# Substitutions in a minibinder for a GCN5-related N-acetyltransferase

The target was a GCN5-related N-acetyltransferase from Eubacteriales.

Target sequence: MEPVILRPFTVNDLPILKKWLYQDYILRWFEHPESWLGEAENKNGEFDFIHHFIVMDGGIPIGFCQYYDCYFAQEEWYEITSPGVTFSIDYLIGEPGCLRMGLGKAIIGELGRMVLEDAHGGEIIVQPDTKNKASCGVLEAAGYRFCEKQGYYYKELAAPSA

Starting binder sequence: VRAEELRRAIRRLFEKFPEYRAEADEILAALDRIAEASGNGEVSYGEFLTLMAIAKRILSGNPELWRQLLHKLHRMFRQPR

A model of the two together, with the target as the first chain:
Amino acid sequence: MEPVILRPFTVNDLPILKKWLYQDYILRWFEHPESWLGEAENKNGEFDFIHHFIVMDGGIPIGFCQYYDCYFAQEEWYEITSPGVTFSIDYLIGEPGCLRMGLGKAIIGELGRMVLEDAHGGEIIVQPDTKNKASCGVLEAAGYRFCEKQGYYYKELAAPSA
Amino acid sequence: VRAEELRRAIRRLFEKFPEYRAEADEILAALDRIAEASGNGEVSYGEFLTLMAIAKRILSGNPELWRQLLHKLHRMFRQPR
């Protein structure tokens, strides 16, 4: 399998992101596509703490992903009091023919590398819907552990040992 | 998103900023008018954007607080994957 490339999202990508978000298998889990589009459209303004990417496979756009510092998002499912430490991620595979190709794990791995190396983060936390067994399984395969006390998945990031 | 959930989140944020209680009350009143107009206790994303434009004027003296409010409420229009 060729490696996936995460290239920065630009506003020219909004139409393909909209197409992907309104597909039934994505819409089921990415409710309120207008919210996701609004975050991406305002990436250079009010949502500039979210780093958005297009997933490329062999030069072809196949998905969307992002990472963000939990401190600035302040979601209700966690309590994070210091910036620069704890990040979260989201991804979707927008082309149905690309499902089940191990791409989820590859995308999550690359986001983890970016958080550690580019953003200097120490951990990633993620709270998928527990009914989304595919998403939960991909996280577990990528080395995330579920924290019963907190109700979310986490992974501590470590510098590569080479 | 249910108006009651948004109301609760607004109150929780402004518990940390008691000097802005009057502004919080104005924002809550705007939310109540929007929710009443919808007739079902739900707030659409478009109505939420209207609320945030109103809140921007109300919080013009503290743009960072407005930004925190925006981030907190905007994320309520997302579900964990």

All structures and all effects of sequence changes described here were predicted by computer, and none was measured.

## 1. R12P

In helix 1 of the starting binder, R12 formed a salt bridge with target E76. The proline mutant ranked worse and could not be placed reliably on the target. Proline lacks both a charge and a backbone NH, so it may have disturbed the helix as well as removing the ion pair.

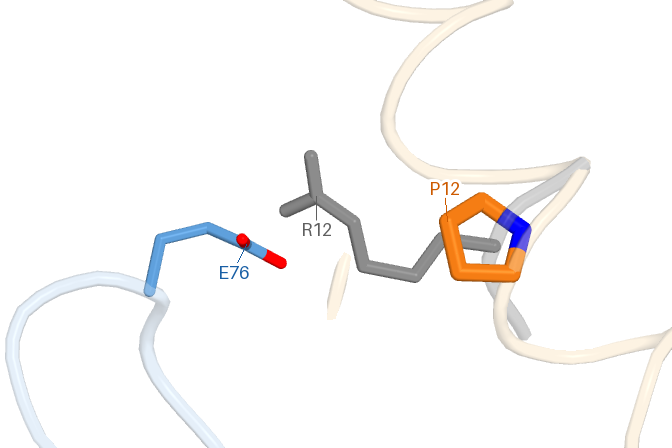
Close-up of R12P near target E76, with the mutant laid onto the earlier design's pose (old side chain gray, new side chain orange, target residues blue). Dashes in these pictures mark polar contacts in a single prediction; the description keeps to bonds found in a majority of the models.

## 2. H74N

Binder H74, in helix 4, lay against target S35, E39 and F47 and hydrogen-bonded to E39. Replacing it with asparagine was predicted to be neutral, and the starting design remained the running best. N74 kept the bond to E39 and the contact with F47 while forming hydrogen bonds to S35. A compact amide could apparently stand in for the ring.

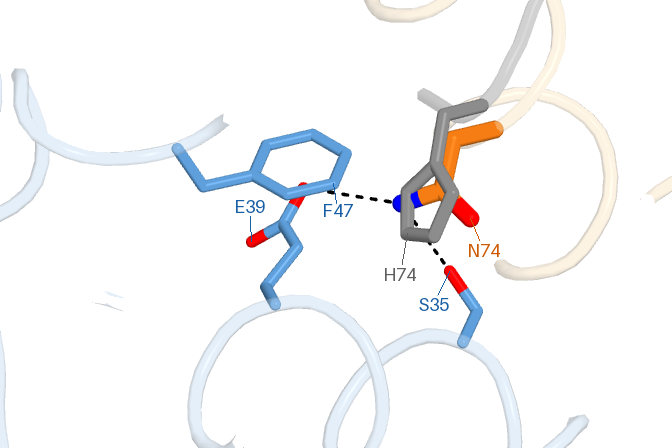
Close-up of H74N with target S35, E39 and F47.

## 3. H74R

The same histidine, with its hydrogen bond to target E39, was next changed to arginine. Predicted affinity fell, and the binding mode became uncertain. Although a positive charge might be expected to suit E39, arginine was probably too long for a site that accepted histidine and asparagine.

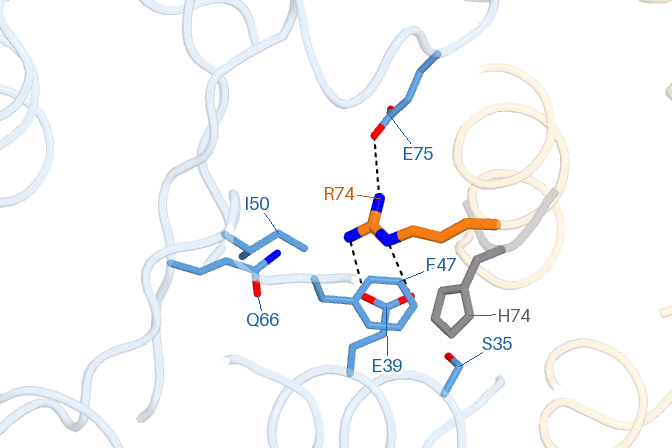
Close-up of H74R among target residues including S35, E39 and F47.

## 4. H71F

One helical turn earlier, binder H71 hydrogen-bonded to the backbone of target E46 and F72 and rested on F47 and F49. Phenylalanine here was predicted to be deleterious, leaving no dependable model of the complex. Its ring cannot donate a hydrogen bond, which suggests that the position needed a polar group despite its aromatic neighbors.

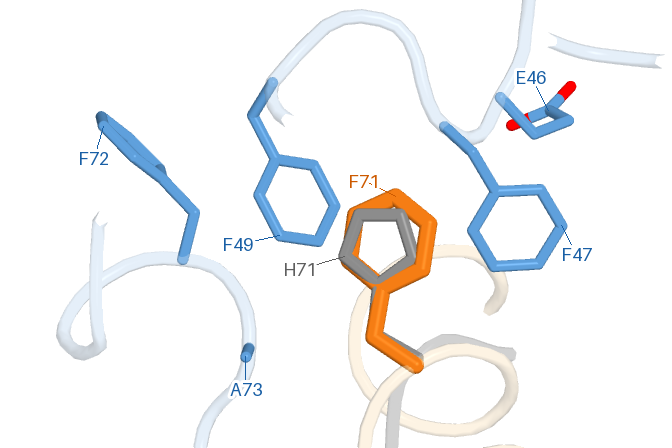
Close-up of H71F with target E46, F47, F49, F72 and A73.

## 5. F77K

Near the end of helix 4, binder F77 leaned on target H32. The lysine mutant ranked about level with the running best and was not kept. K77 made a backbone hydrogen bond to H32, while binder R78 lost its salt bridge with target D90 and binder R81 its backbone bond with target D129. In this setting the aromatic ring seemed dispensable.

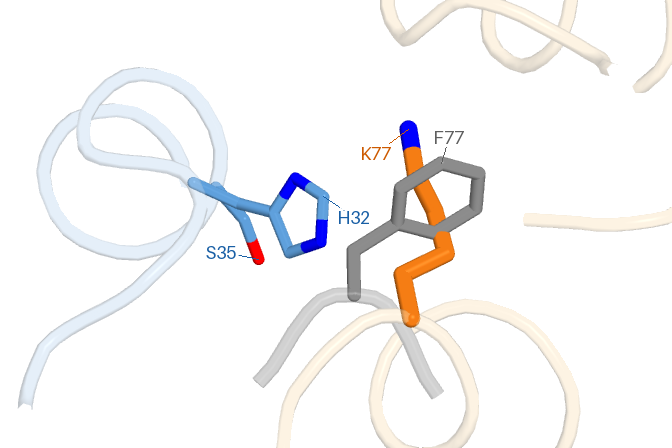
Close-up of F77K with target H32 and S35.

## 6. R78K/R81L

Both arginines belonged to the binder's C-terminal loop. R78 contacted target W36 and formed salt bridges with E39 and D90; R81 touched target F30, D90 and Y91 and shared a backbone hydrogen bond with D129. The double substitution left predicted affinity essentially unchanged and was not carried forward.

K78 held on to W36 and E39 but not D90, L81 found no stable partner, and binder R75 lost its salt bridge with E39. The missing contacts may have contributed little, although the two substitutions could also have offset each other.

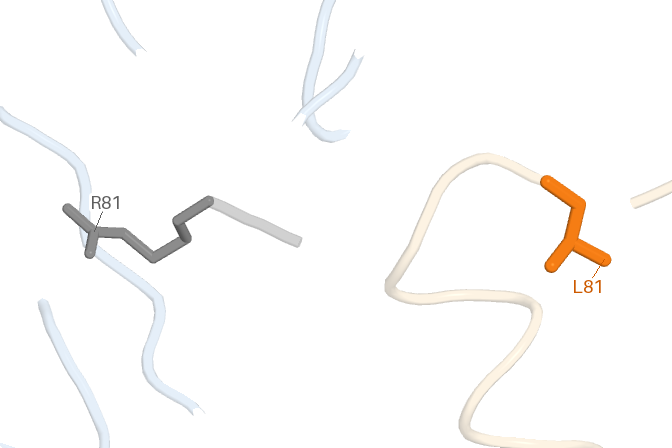
Close-up of R81L, with the old binder laid onto the new pose and no target residue near enough to be drawn.

## 7. Q79N

Q79, in the same binder loop, touched target E31 and hydrogen-bonded to it. Shortening it to asparagine was predicted to be neutral, so glutamine stayed. N79 made the same interactions, suggesting that the loop could accommodate an amide of either length.

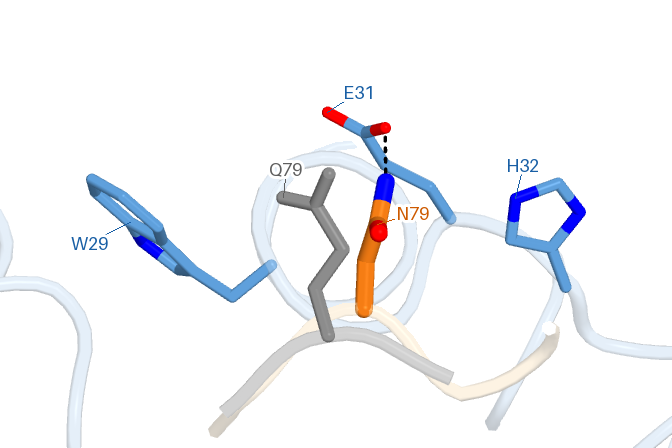
Close-up of Q79N with target W29, E31 and H32.

## 8. R78S

Binder R78, which lay on target W36 and paired with E39 and D90, was now replaced by serine. Predicted affinity rose sharply, and this mutant became the running best.

S78 hydrogen-bonded to target S35 and E39 and still touched W36, while binder P80 settled against target F30, W36 and D90. The small side chain probably let the loop fit more closely, which lysine, being long like arginine, would not have allowed. Salt bridges, it seemed, could be worth less than the space they occupied.

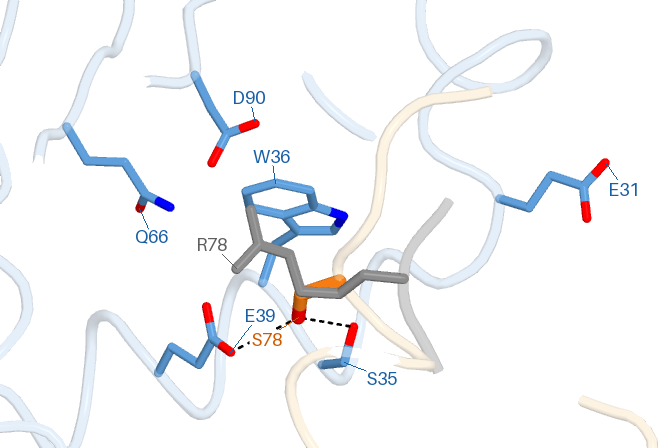
Close-up of R78S among target residues including S35, W36, E39 and D90.

## 9. R8L

R8, in binder helix 1, only grazed target E76. With leucine in its place, the design ranked far worse than the running best. L8 made no lasting target contact. Binder K72 gained a contact with target Q74, but binder A9 and R75 no longer rested on target E76 and E75, respectively. The old contact was too slight to explain so large an effect, though losing positive charge near an acidic loop may have contributed.

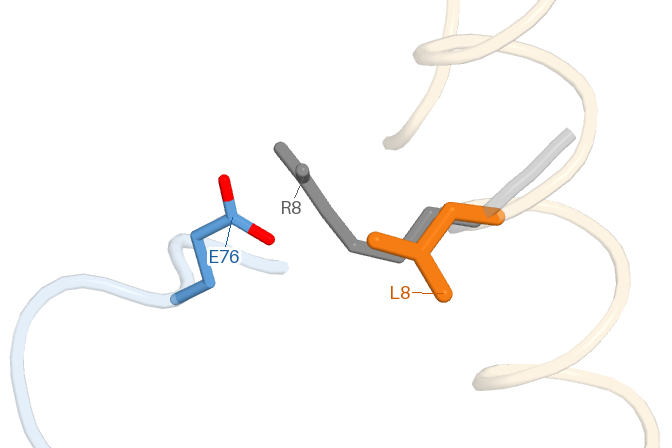
Close-up of R8L with target E76.

## 10. A9I

The next binder residue, A9, sat against target E76. Enlarging it to isoleucine lowered predicted affinity. I9 still touched E76, and binder K72 picked up a contact with target Q74, so the contacts gave no clear explanation. A branched hydrophobic group may have fitted poorly beside the carboxylate.

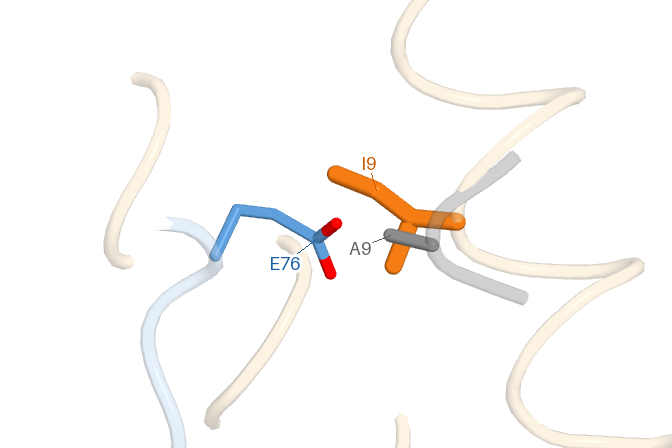
Close-up of A9I with target E76.

## 11. R75H

In the running best, R75 of binder helix 4 formed salt bridges with target E39, E75 and D90, and both lay against and hydrogen-bonded to Y68. Histidine here was predicted to be strongly deleterious.

H75 merely touched target A73 and E75. Binder S78 also lost its hydrogen bond to target E39, and binder R67 its backbone bond to target E46 and its salt bridge with D48. Shorter and mostly uncharged, histidine was probably unable to satisfy this cluster of acids.

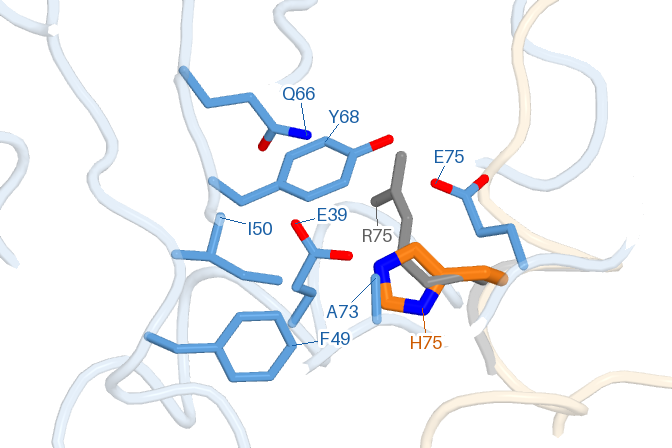
Close-up of R75H among target residues including E39, Y68, A73 and E75.

## 12. P80A

P80, in the binder's terminal loop, was nestled against target F30, W36 and D90. The alanine mutant ranked better and took over as the running best, now carrying R78S/P80A. A80 gave up D90 but stayed on both aromatic residues, and binder R81 gained a backbone hydrogen bond to target N132. Removing the proline ring may have freed the end of the chain to make that bond.

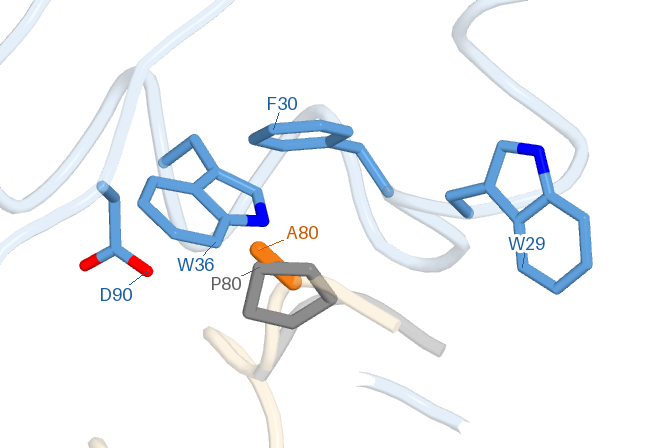
Close-up of P80A with target W29, F30, W36 and D90.

## 13. L70K/F77Y

In binder helix 4, L70 covered target E46 and F47, while F77 touched target H32 and by now made a backbone hydrogen bond to S35. Substituting both caused a steep fall in predicted affinity.

K70 formed a salt bridge with E46 but left F47, and binder R67 lost its salt bridges with target E46 and D48. Y77 kept H32 without the bond to S35, and binder R75 came to touch target A73. K70 may have competed with R67 while sacrificing a hydrophobic contact, but the effect could not be assigned to either substitution alone.

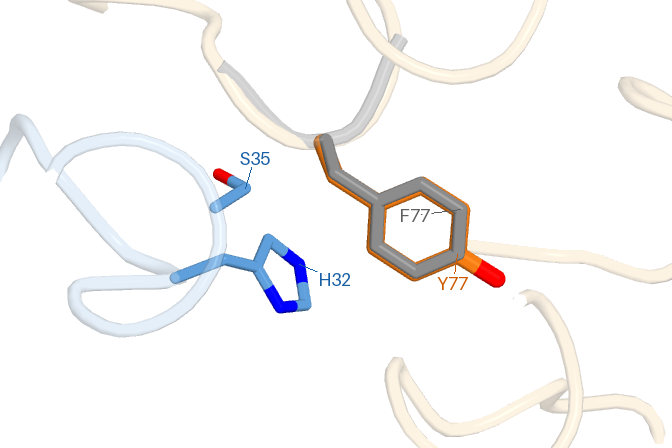
Close-up of F77Y with target H32 and S35.

## 14. H71R/R75K

Binder H71 bonded to the backbone of target E46 and F72 and rested on F47 and F49; binder R75 engaged target E39, Y68, E75 and D90. The paired substitution was predicted to be beneficial and joined R78S/P80A in the running best.

R71 kept the backbone bond to E46 and the contact with F49, and added a salt bridge with target D48. K75 retained only the E39 salt bridge but still lay along Y68 and E75. Plausibly, arginine supplied the hydrogen-bond donor that F71 had lacked, and lysine the reach and charge that H75 had lacked. Neither was tested alone, so the credit belonged to the pair.

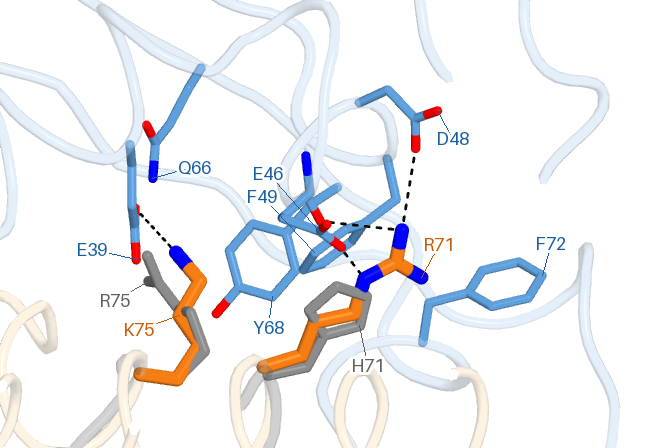
Close-up of H71R/R75K among target residues including E39, E46, D48, F49 and Y68.

## 15. K72V

K72, in binder helix 4, formed a salt bridge with target E76 and a hydrogen bond to the backbone of Q74. The valine mutant ranked worse.

V72 simply touched Q74, and the surrounding contacts shifted. Binder R8 paired with target E76 as binder A9 and R12 lost their interactions with it, R12 bonded to the Q74 backbone, and binder K75 lost its salt bridge with target E39. The rearrangement apparently did not make up for the lysine's amino group.

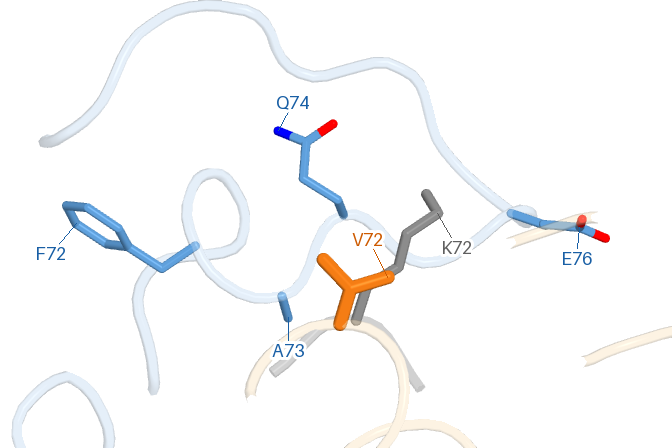
Close-up of K72V with target F72, A73, Q74 and E76.

## 16. F77K

Binder F77, still on target H32 and bonded through its backbone to S35, was again changed to lysine. This time predicted affinity fell markedly.

K77 touched H32 but, like Y77, lacked the bond to S35. Binder H74 gained a hydrogen bond to S35, whereas binder R81 lost a salt bridge with target E31 and binder A9 its contact with target E76. Phenylalanine may have become important for positioning the remodeled loop, which would explain why the same substitution had been neutral in the starting design.

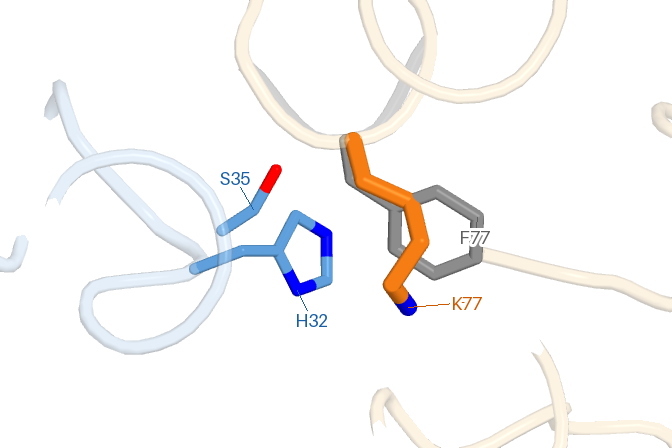
Close-up of F77K with target H32 and S35.

## 17. K75D

Binder K75 paired with target E39 and lay along Y68 and E75. Reversing its charge with aspartate was predicted to be highly deleterious, and no convincing bound arrangement emerged. A short acidic side chain would probably be repelled by E39 and E75, consistent with a preference for long, positive residues here.

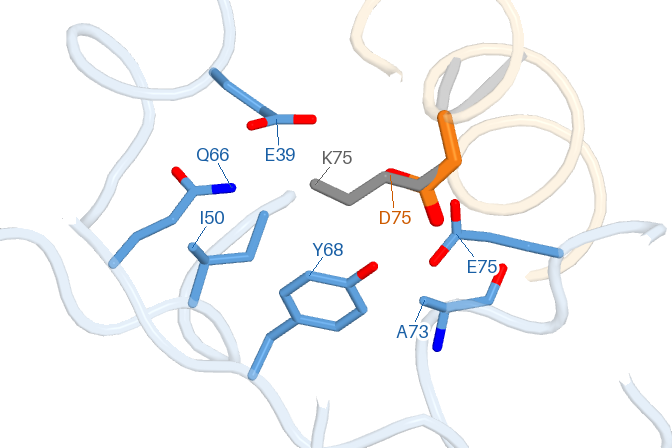
Close-up of K75D among target residues including E39, Y68 and E75.

## 18. L70P

Binder L70 rested on target E46 and F47 from within helix 4. The proline mutant ranked far worse, and its position on the target was unresolved. Proline probably distorted the main binding helix and, like lysine, could not replace leucine against F47.

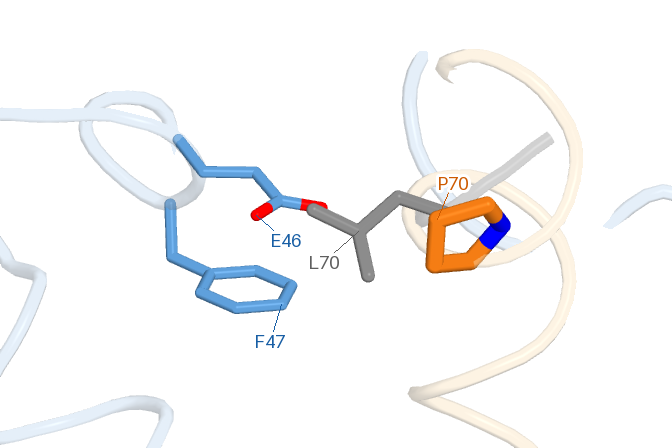
Close-up of L70P with target E46 and F47.

## The resulting design

The best design overall was mutant 14, carrying H71R/R75K/R78S/P80A. It ranked far better than the starting binder, and its interface was predicted with confidence.

Final binder sequence: VRAEELRRAIRRLFEKFPEYRAEADEILAALDRIAEASGNGEVSYGEFLTLMAIAKRILSGNPELWRQLLRKLHKMFSQAR

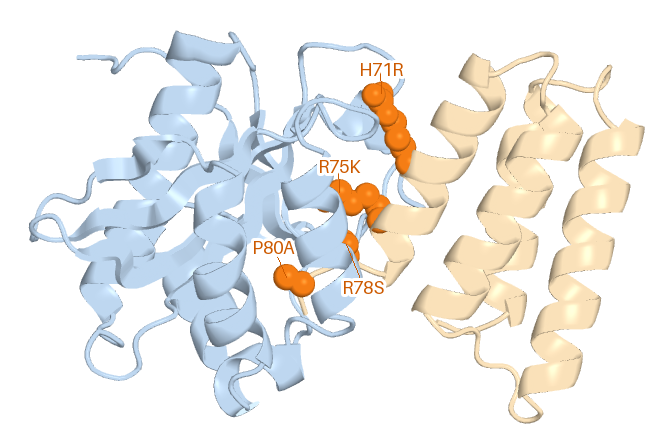
The whole final complex, with the target pale blue, the binder pale orange and the side chains that differ from the start shown as orange spheres.

## What the predictions favored

Binder helix 4 and the loop after it carried most of the interface, against a largely acidic surface interspersed with aromatic residues. The predictions favored long, positive side chains on the binder: R71 toward target D48 and the E46 backbone, K75 toward target E39, and K72 and R12 toward target E76. Helix 1 also did better with R8 and a small A9 retained.

Elsewhere, fit appeared to matter more than charge. The preferred binder residues were leucine at 70 against target F47, a compact polar residue at 74 beside target S35 and E39, and, once the loop had changed, phenylalanine at 77 on target H32. Small loop residues were favored, with serine at 78 bonding to target S35 and E39 and alanine at 80 resting on target F30 and W36. Position 79 accepted either amide in the starting design.

The predictions argued against proline in the contacting helices, hydrophobic replacements at binder positions 8, 9, 71 and 72, histidine or aspartate at 75, and arginine at 74 or 78, even with target acids close by.